Binder design against Rab-like protein 5: a mutant-by-mutant walkthrough

The target is Rab-like protein 5 from Hexamitinae, and the binder is a 72-residue minibinder.

Target sequence: MTVRIGFVGPSNCGKTVIAEYYAELVTDPNFADYHPTQGLRIIETERKVALHEGDEQRTIPVQIWDISGDPQYEPYYSRLSLQLDGVVIIVPANEASLTSTVKKYYSLVVDEERVGKPGFVMVFFHKPFQPAQEDVYVEDKNLAAIPVHRTSMEVERQQIDEVLDQLVARIGQKNENDADYI
Starting binder, the first "current lead": NKLVKLLEEDGFAVTEEITPKGLPIFTINLEAFFKAMDEAKKDDDDDDDDDDIEAFLEAYKKAKEEEAKKKQ

The two are predicted to dock like this:
Amino acid sequence: MTVRIGFVGPSNCGKTVIAEYYAELVTDPNFADYHPTQGLRIIETERKVALHEGDEQRTIPVQIWDISGDPQYEPYYSRLSLQLDGVVIIVPANEASLTSTVKKYYSLVVDEERVGKPGFVMVFFHKPFQPAQEDVYVEDKNLAAIPVHRTSMEVERQQIDEVLDQLVARIGQKNENDADYI
Amino acid sequence: NKLVKLLEEDGFAVTEEITPKGLPIFTINLEAFFKAMDEAKKDDDDDDDDDDIEAFLEAYKKAKEEEAKKKQ
């Protein structure tokens, strides 16, 4: 069963670079510039993950939905998120307010009247060129439970793989537990 | 198929490229896609109303495979 993860965040926040890195495309494309004038890019890849501790790794088909940060596409976010298993909100370290940015994108992608989609939300606080040394969290009591990961493409890129592979595994576990069709 | 036809008539609503690993990347014009979805819902009230990009991509992949077989 295919795992579908959406990336959202401000324009030029590094979403596309992270998506292409995770899809193992880094050596081919120019890293500088993906500006999707069309709003959505779906990158298909495969990840080897163990769904449970001690399991052999399985090859899991994964789609990364790289969703444009251009405000003109924000009206579509809720319709897109209904189709996603998880959403990663990417916040660049130079953003004026982590909390206000997370509140914005959370409200665009999570409809509290719809249970189970997306089932997982997390934040990447992204510093492309240096590691973050402090724990960072969302300073809002309603969103305090959202995991925040400090990410860096230049310094600690393996953390991106580890966090996203853990998310893929958790979605895969949920999919097995929900293997009741109806 | 109705949705695929509507999107093809709109021109550049979907672009596909294949990575060196043989897996696709789809670029989707969201305005055109949802306009076509909304149009398809008008014409067919009994259809599933989900904005199902995955079902569209599956149909798109199948149509492209059939076109490739005709050329060979």
């Amino acid at each position: 069963m295919t795992v579908r993860i959406g990336f959202v965040g401000p324009s030029n926040c590094g979403k596309t670079v992270i998506a292409e890195y995770y899809a193992e495309l880094v050596t081919d494309p120019n890293f500088a510039d993906y500006h999707p004038t069309q709003g959505l890019r779906i990158i298909e890849t495969e990840r080897k993950v163990a769904l449970h501790e001690g399991d052999e790794q399985r090859t899991i088909p994964v789609q990364i939905w790289d969703i444009s940060g251009d405000p003109q596409y924000e009206p579509y976010y809720s319709r897109l998120s209904l189709q996603l298993d998880g959403v990663v909100i990417i916040v660049p370290a130079n953003e004026a307010s982590l909390t206000s940015t997370v509140k914005k994108y959370y409200s665009l992608v999570v409809d509290e009247e719809r249970v189970g989609k997306p089932g997982f939300v997390m934040v990447f606080f992204h510093k492309p060129f240096q590691p973050a040394q402090e724990d960072v969290y969302v300073e809002d009591k309603n969103l305090a439970a959202i995991p925040v990961h400090r990410t860096s493409m230049e310094v600690e890129r393996q953390q991106i793989d580890e966090v996203l592979d853990q998310l893929v595994a958790r979605i895969g576990q949920k999919n097995e537990n929900d293997a009741d069709y109806i | 198929n109705k949705l695929v036809k509507l999107l093809e008539e709109d021109g550049f609503a979907v672009t596909e490229e294949i990575t060196p690993k043989g897996l696709p990347i789809f670029t989707i014009n969201l305005e055109a896609f949802f306009k076509a979805m909304d149009e398809a819902k008008k014409d067919d009230d009994d259809d599933d109303d989900d904005d199902d990009i995955e079902a569209f991509l599956e149909a798109y992949k199948k149509a492209k495979e059939e076109e490739a077989k005709k050329k060979q």

Every structure and every outcome described here was computed by a model, and none was measured in the lab.

The first mutant was P24A+T27S+D52Q. In the starting binder, P24 sat in a loop, packing on the target's E44 and sharing a backbone-to-backbone H-bond with it. T27, on the second strand, packed on the target's Q38, and D52, in a loop, only brushed Q83. Computed binding was essentially unchanged, so the current lead stayed as it was. A24 kept the backbone H-bond but lost the packing, S27 made only faint contact with L40 and R41, and Q52 still grazed Q83. The binder's D51 also lost its salt bridge with R79 and its backbone H-bond to Q83. These losses carried no visible cost, perhaps because the backbone pairing at E44 survived.

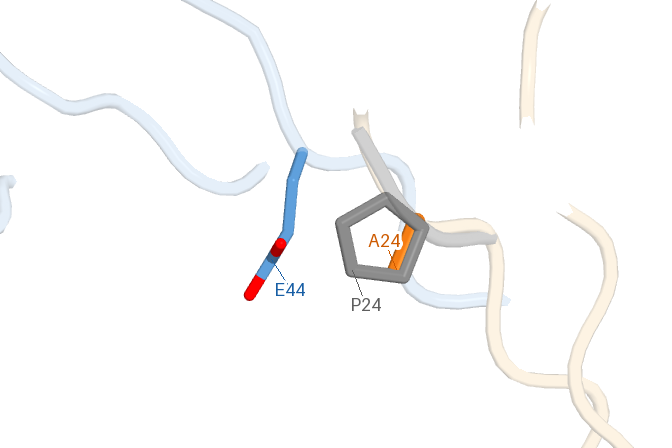
Close-up of P24A beside the target's E44, with the old side chain in gray, the new one in orange and the target in blue. In every panel, a dashed line is a polar contact in that particular model; some don't hold up in repeat predictions, and the text doesn't count them.

The next mutant was L30S+F34L, on the binder's second helix. L30 packed on the target's G39, L40, Y73, Y76 and L80, and its backbone H-bonded with that of Q38. F34 packed on Y76, R79 and L80. The mutant ranked far worse than the current lead and was dropped. The model could no longer place it on the target with confidence, so its contacts can't be read. A likely reason is that a small polar serine and a smaller, non-aromatic leucine gave this greasy patch too little to hold, though the two changes were never separated.

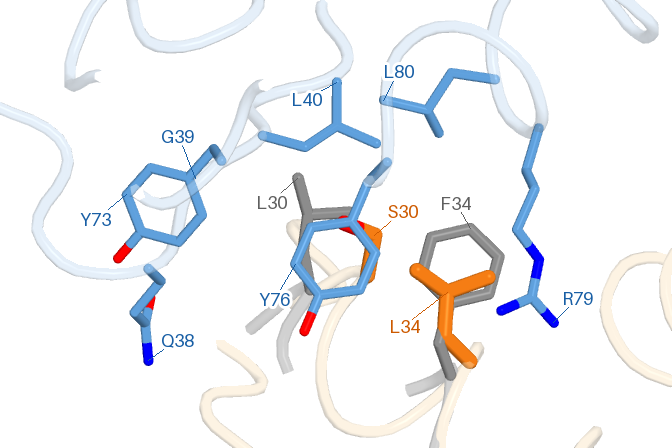
Close-up of L30S and F34L, laid onto the earlier design's pose, near the target's L40, Y73, Y76, R79 and L80.

L30V+F34E+K41W revisited the same helix and added a loop position. L30 and F34 had the contacts just described, while K41 sat near the target's R79, positive beside positive. Predicted affinity decreased sharply, and the current lead was kept. Again there was no trustworthy pose to inspect. Putting a charged glutamate in place of F34 among largely hydrophobic neighbors is a plausible cause, but the other two changes can't be cleared.

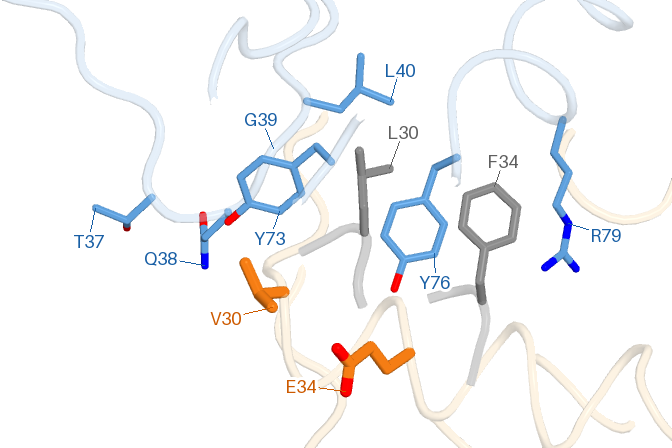
Close-up of L30V and F34E, laid onto the earlier design's pose, near the target's Q38, L40, Y73, Y76 and R79.

Next came L23K+F26Y. L23, in the loop before the second strand, packed on the target's E44 and T45. F26, on that strand, shared a backbone-to-backbone H-bond with I42. This mutant is predicted to improve binding, and it became the current lead, carrying both changes forward. K23 formed a salt bridge with the target's E24, H-bonded to T45 and to the backbone of A23, and packed on L25. Y26 kept the backbone H-bond and also packed on E44. The binder's K21 gave up its own salt bridge with E24 and packed on L25 instead. A positive side chain suits this acidic edge, which may explain the gain, but the pair was tested only together.

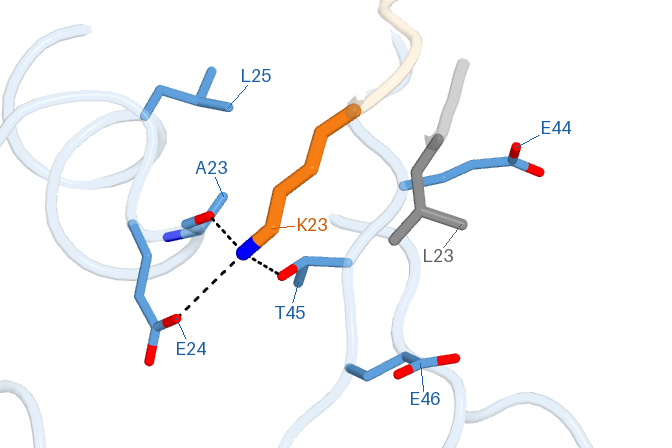
Close-up of L23K with the target's A23, E24, L25, E44, T45 and E46.

The following mutant, built on that lead, was K2T+I18E+D52Q. K2, on the first helix, and I18, in a loop, had no steady contact with the target, and D52 just grazed Q83. It ranked about level with the current lead, which was not replaced. T2 and E18 still touched nothing, and Q52 grazed Q83 as before. Nearby, K23 lost its contacts with A23, E24 and L25, while K21 took over the salt bridge with E24 and E17 gained one with R41. One lysine standing in for the other may be why the result barely moved.

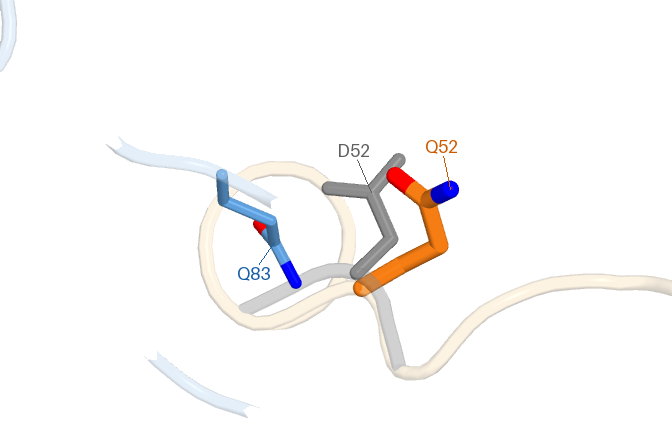
Close-up of D52Q beside the target's Q83.

K2T+L3M+E31I came next. K2 and L3 lay on the first helix, away from the target, and E31, on the second helix, lightly touched Y76. Predicted affinity was about the same, and the current lead stood. T2 and M3 still made no contact. I31 packed on the target's Y73, but L30 lost its packing on Y76 and I53 lost its packing on Q83. The new hydrophobic contact may simply have been offset by those losses.

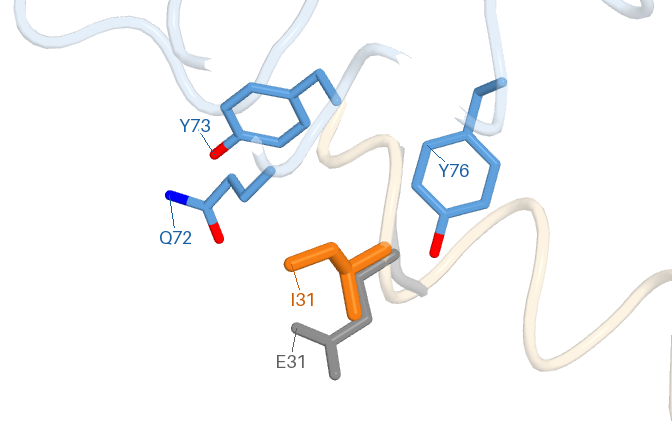
Close-up of E31I near the target's Q72, Y73 and Y76.

F12Y+D49Q+L57K followed. F12, in a loop, brushed the target's Q38; D49, also in a loop, touched nothing; and L57, on the third helix, lightly touched E44 and Q63. The mutant is predicted to impair binding, so it was set aside. K57 did gain a salt bridge with E44, but Y12 lost touch with the target, and K23 swapped its salt bridge with E24 for one with E46. An added charge pair was evidently not enough here, and the contacts don't show which change did the harm.

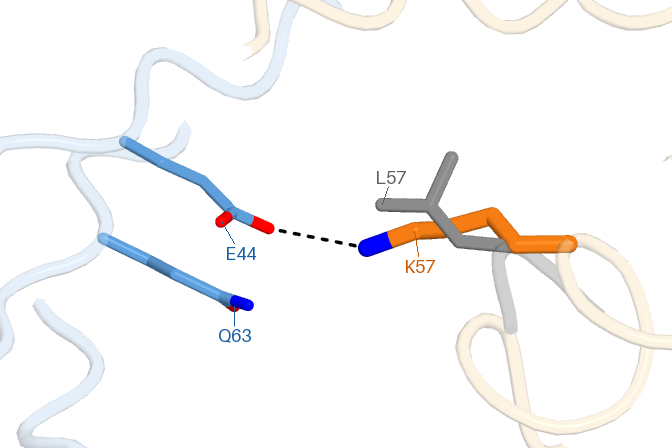
Close-up of L57K with the target's E44 and Q63.

D47E+D48S+D50E altered three residues in the acidic loop before the third helix, none of which had steady contact with the target. Computed binding held level, and the lead did not change. The new residues touched nothing either, and the only recorded loss was I53's packing on Q83. Side chains this far from the target would be expected to matter little.

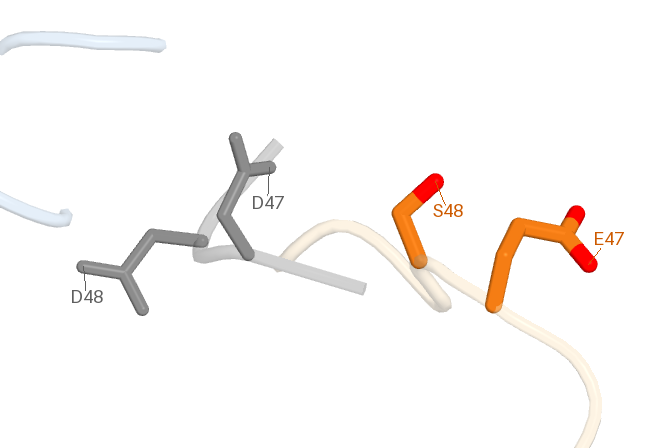
Close-up of D47E and D48S, with the old binder laid onto the new pose and no target residue near enough to draw.

L3M+E31I repeated two earlier changes without K2T. L3 had no contact with the target, and E31 lightly touched Y76. The mutant ranked on a par with the current lead, which was retained. I31 again packed on Y73, while L30 lost its packing on Y76, K21 its packing on L25 and I53 its packing on Q83. As before, a gain at one tyrosine was probably balanced by losses nearby.

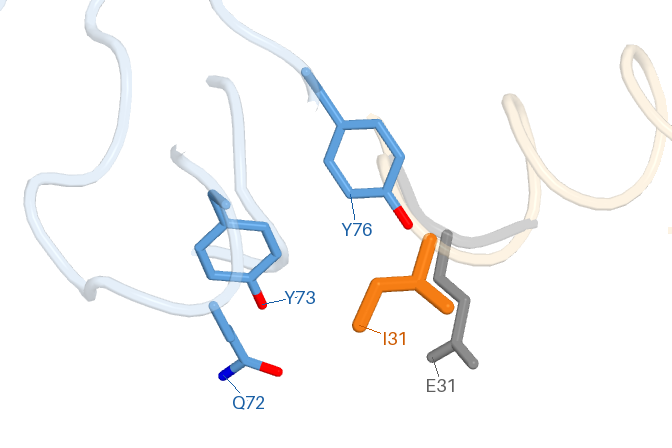
Close-up of E31I, here made together with L3M, near the target's Q72, Y73 and Y76.

K2T+L3M tested the two first-helix changes alone. Neither K2 nor L3 touched the target. No real shift in predicted affinity followed, and the current lead remained. T2 and M3 were equally out of reach, although K21 lost its packing on L25 and I53 its packing on Q83. Distance from the target is the likely reason for the flat result.

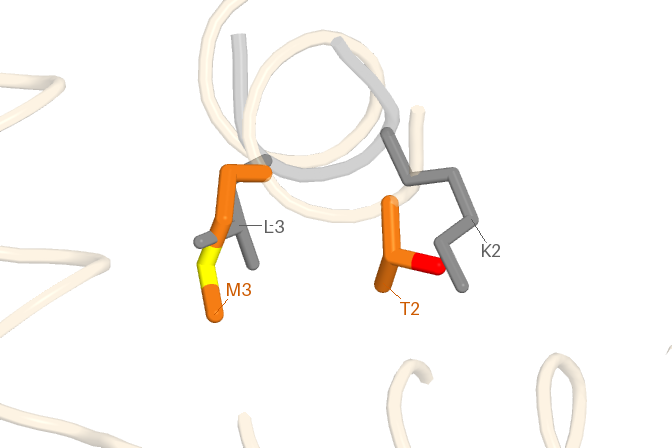
Close-up of K2T and L3M, with no target residue near enough to draw.

The next mutant was F12N+Y26R+F34W. F12 brushed Q38, Y26 paired with I42 through the backbone and packed on E44, and F34 packed on Y76, R79 and L80. It ranked worse, and none of its changes was kept. R26 held the backbone H-bond and gained a salt bridge with E44. W34 still packed on Y76 and R79 but no longer on L80, and N12 touched nothing. K23 also lost its salt bridge with E24. The bulkier tryptophan may have fitted less well, but the three changes can't be told apart.

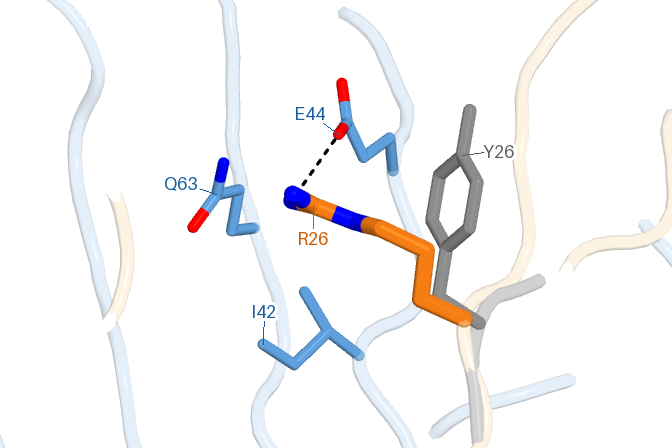
Close-up of Y26R with the target's I42, E44 and Q63.

F12T+I18E+T27D was tried next. F12 brushed Q38, I18 touched nothing, and T27 packed on Q38. Predicted affinity increased, and all three changes were carried into a new current lead. D27 H-bonded to the target's T37, made a backbone H-bond to Q38 and still packed on it. T12 also made a backbone H-bond to Q38, N29 gained an H-bond there, and E17 gained a salt bridge with R41. K23 lost its salt bridge with E24, and Y26 its packing on E44. Polar side chains suit this polar stretch of the target, which probably helped. E18 still touched nothing, so F12T and T27D look the likelier contributors, though neither was isolated.

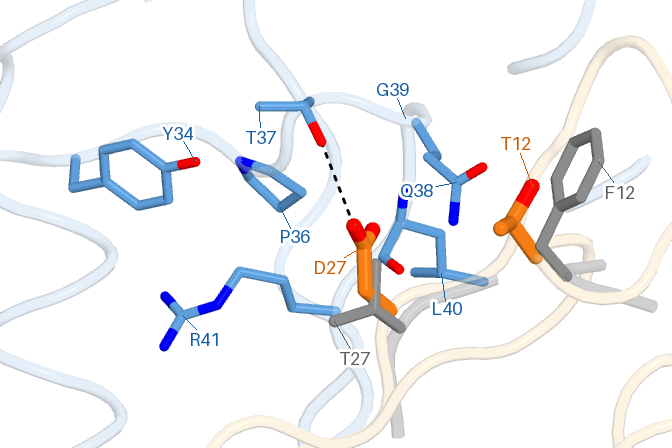
Close-up of F12T and T27D near the target's T37, Q38, L40 and R41.

On the new lead, K2T+E8R+A40L changed three helix residues, none with steady contact with the target. Computed binding went down by a large margin, and the current lead was kept. The new residues made no contact either. D27 exchanged its H-bond with T37 for a salt bridge with R41, and K21 lost its packing on L25. These shifts don't explain so large a drop. K2T had been harmless in earlier mutants, so suspicion falls on E8R, A40L or both, perhaps through the binder's own fold.

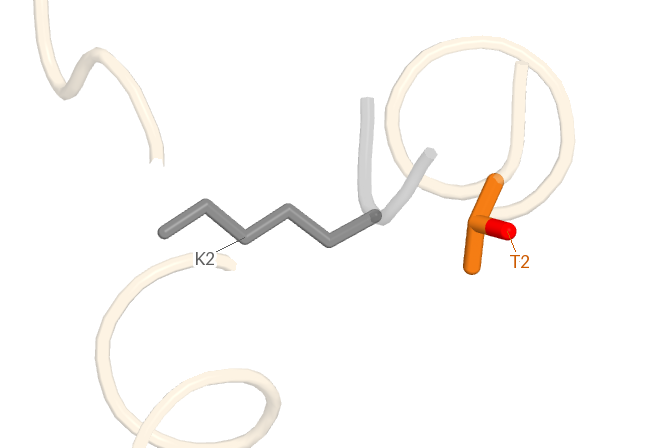
Close-up of K2T, with the old binder laid onto the new pose and no target residue near enough to draw.

E8R+I25V+E31I came next. E8 touched nothing, I25 on the second strand packed on the target's E20, L25, R41 and I43, and E31 lightly touched Y76. The mutant is expected to reduce affinity, and the lead was unchanged. V25 packed only on R41 and I43, I31 packed on Y73 and Y76, and T12 lost its backbone H-bond to Q38. Valine's smaller side chain could account for the thinner packing, but R8 made no contact and its role was unclear from this mutant alone.

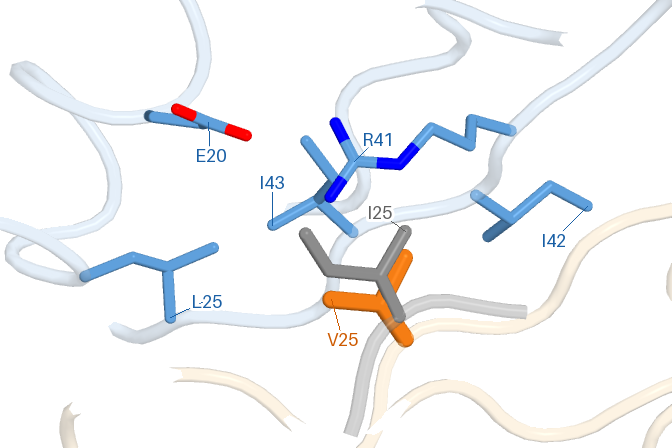
Close-up of I25V with the target's E20, L25, R41, I42 and I43.

K2T+I25V+E31I kept two of those changes and put K2T in place of E8R. K2 was out of reach, I25 had the packing just described, and E31 lightly touched Y76. This one ranked about the same as the current lead, which stayed in place. V25 packed on L25 and I43, I31 packed on Y73, and Y26 regained its packing on E44, while L30 lost Y76. Since I25V and E31I were tolerated here, E8R is the likelier culprit in the previous mutant.

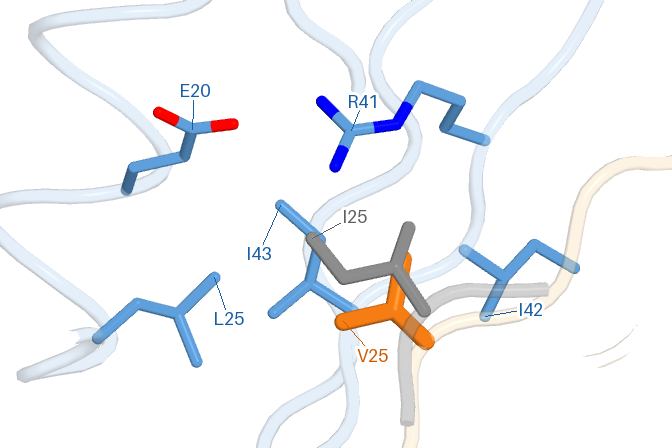
Close-up of I25V, here made together with K2T and E31I, with the target's E20, L25, R41, I42 and I43.

The best design overall was therefore the F12T+I18E+T27D mutant, which also carries L23K and F26Y. It is predicted to bind better than the starting binder.

Final binder: NKLVKLLEEDGTAVTEEETPKGKPIYDINLEAFFKAMDEAKKDDDDDDDDDDIEAFLEAYKKAKEEEAKKKQ

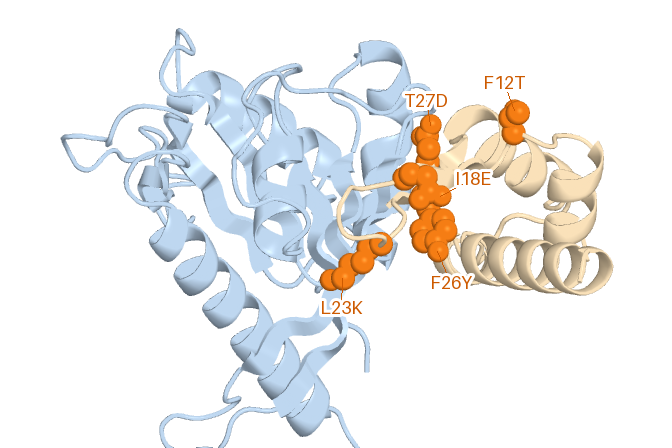
The whole final complex, with the target in pale blue, the binder in pale orange and the side chains that differ from the start as orange spheres.

For this target, the predictions favor a binder that keeps a greasy anchor on its second helix. L30 and F34 cover the target's Y73, Y76 and L80, and both mutants that replaced the pair with smaller, polar or charged residues collapsed. Tryptophan at 34 kept part of the packing but came in a worse-ranked mutant. On the second strand, the backbone pairing with the target's L40, I42 and nearby E44 was a recurring feature, and position 25 wants a hydrophobic side chain, with valine tolerated in one of two mutants. Position 27 appears to suit a polar or acidic residue facing T37 and Q38, and position 23 a lysine near E24, both with the caveat that they improved alongside other changes. Acidic D38 and E54 match the target's R79 and R4, and K61 matches E44, though none of these was tested. It seems wise to avoid breaking up the L30 and F34 patch, to be wary of E8R even though it lies off the interface, and not to assume that a new salt bridge will pay for itself, since L57K and Y26R each gained one in mutants that ranked worse.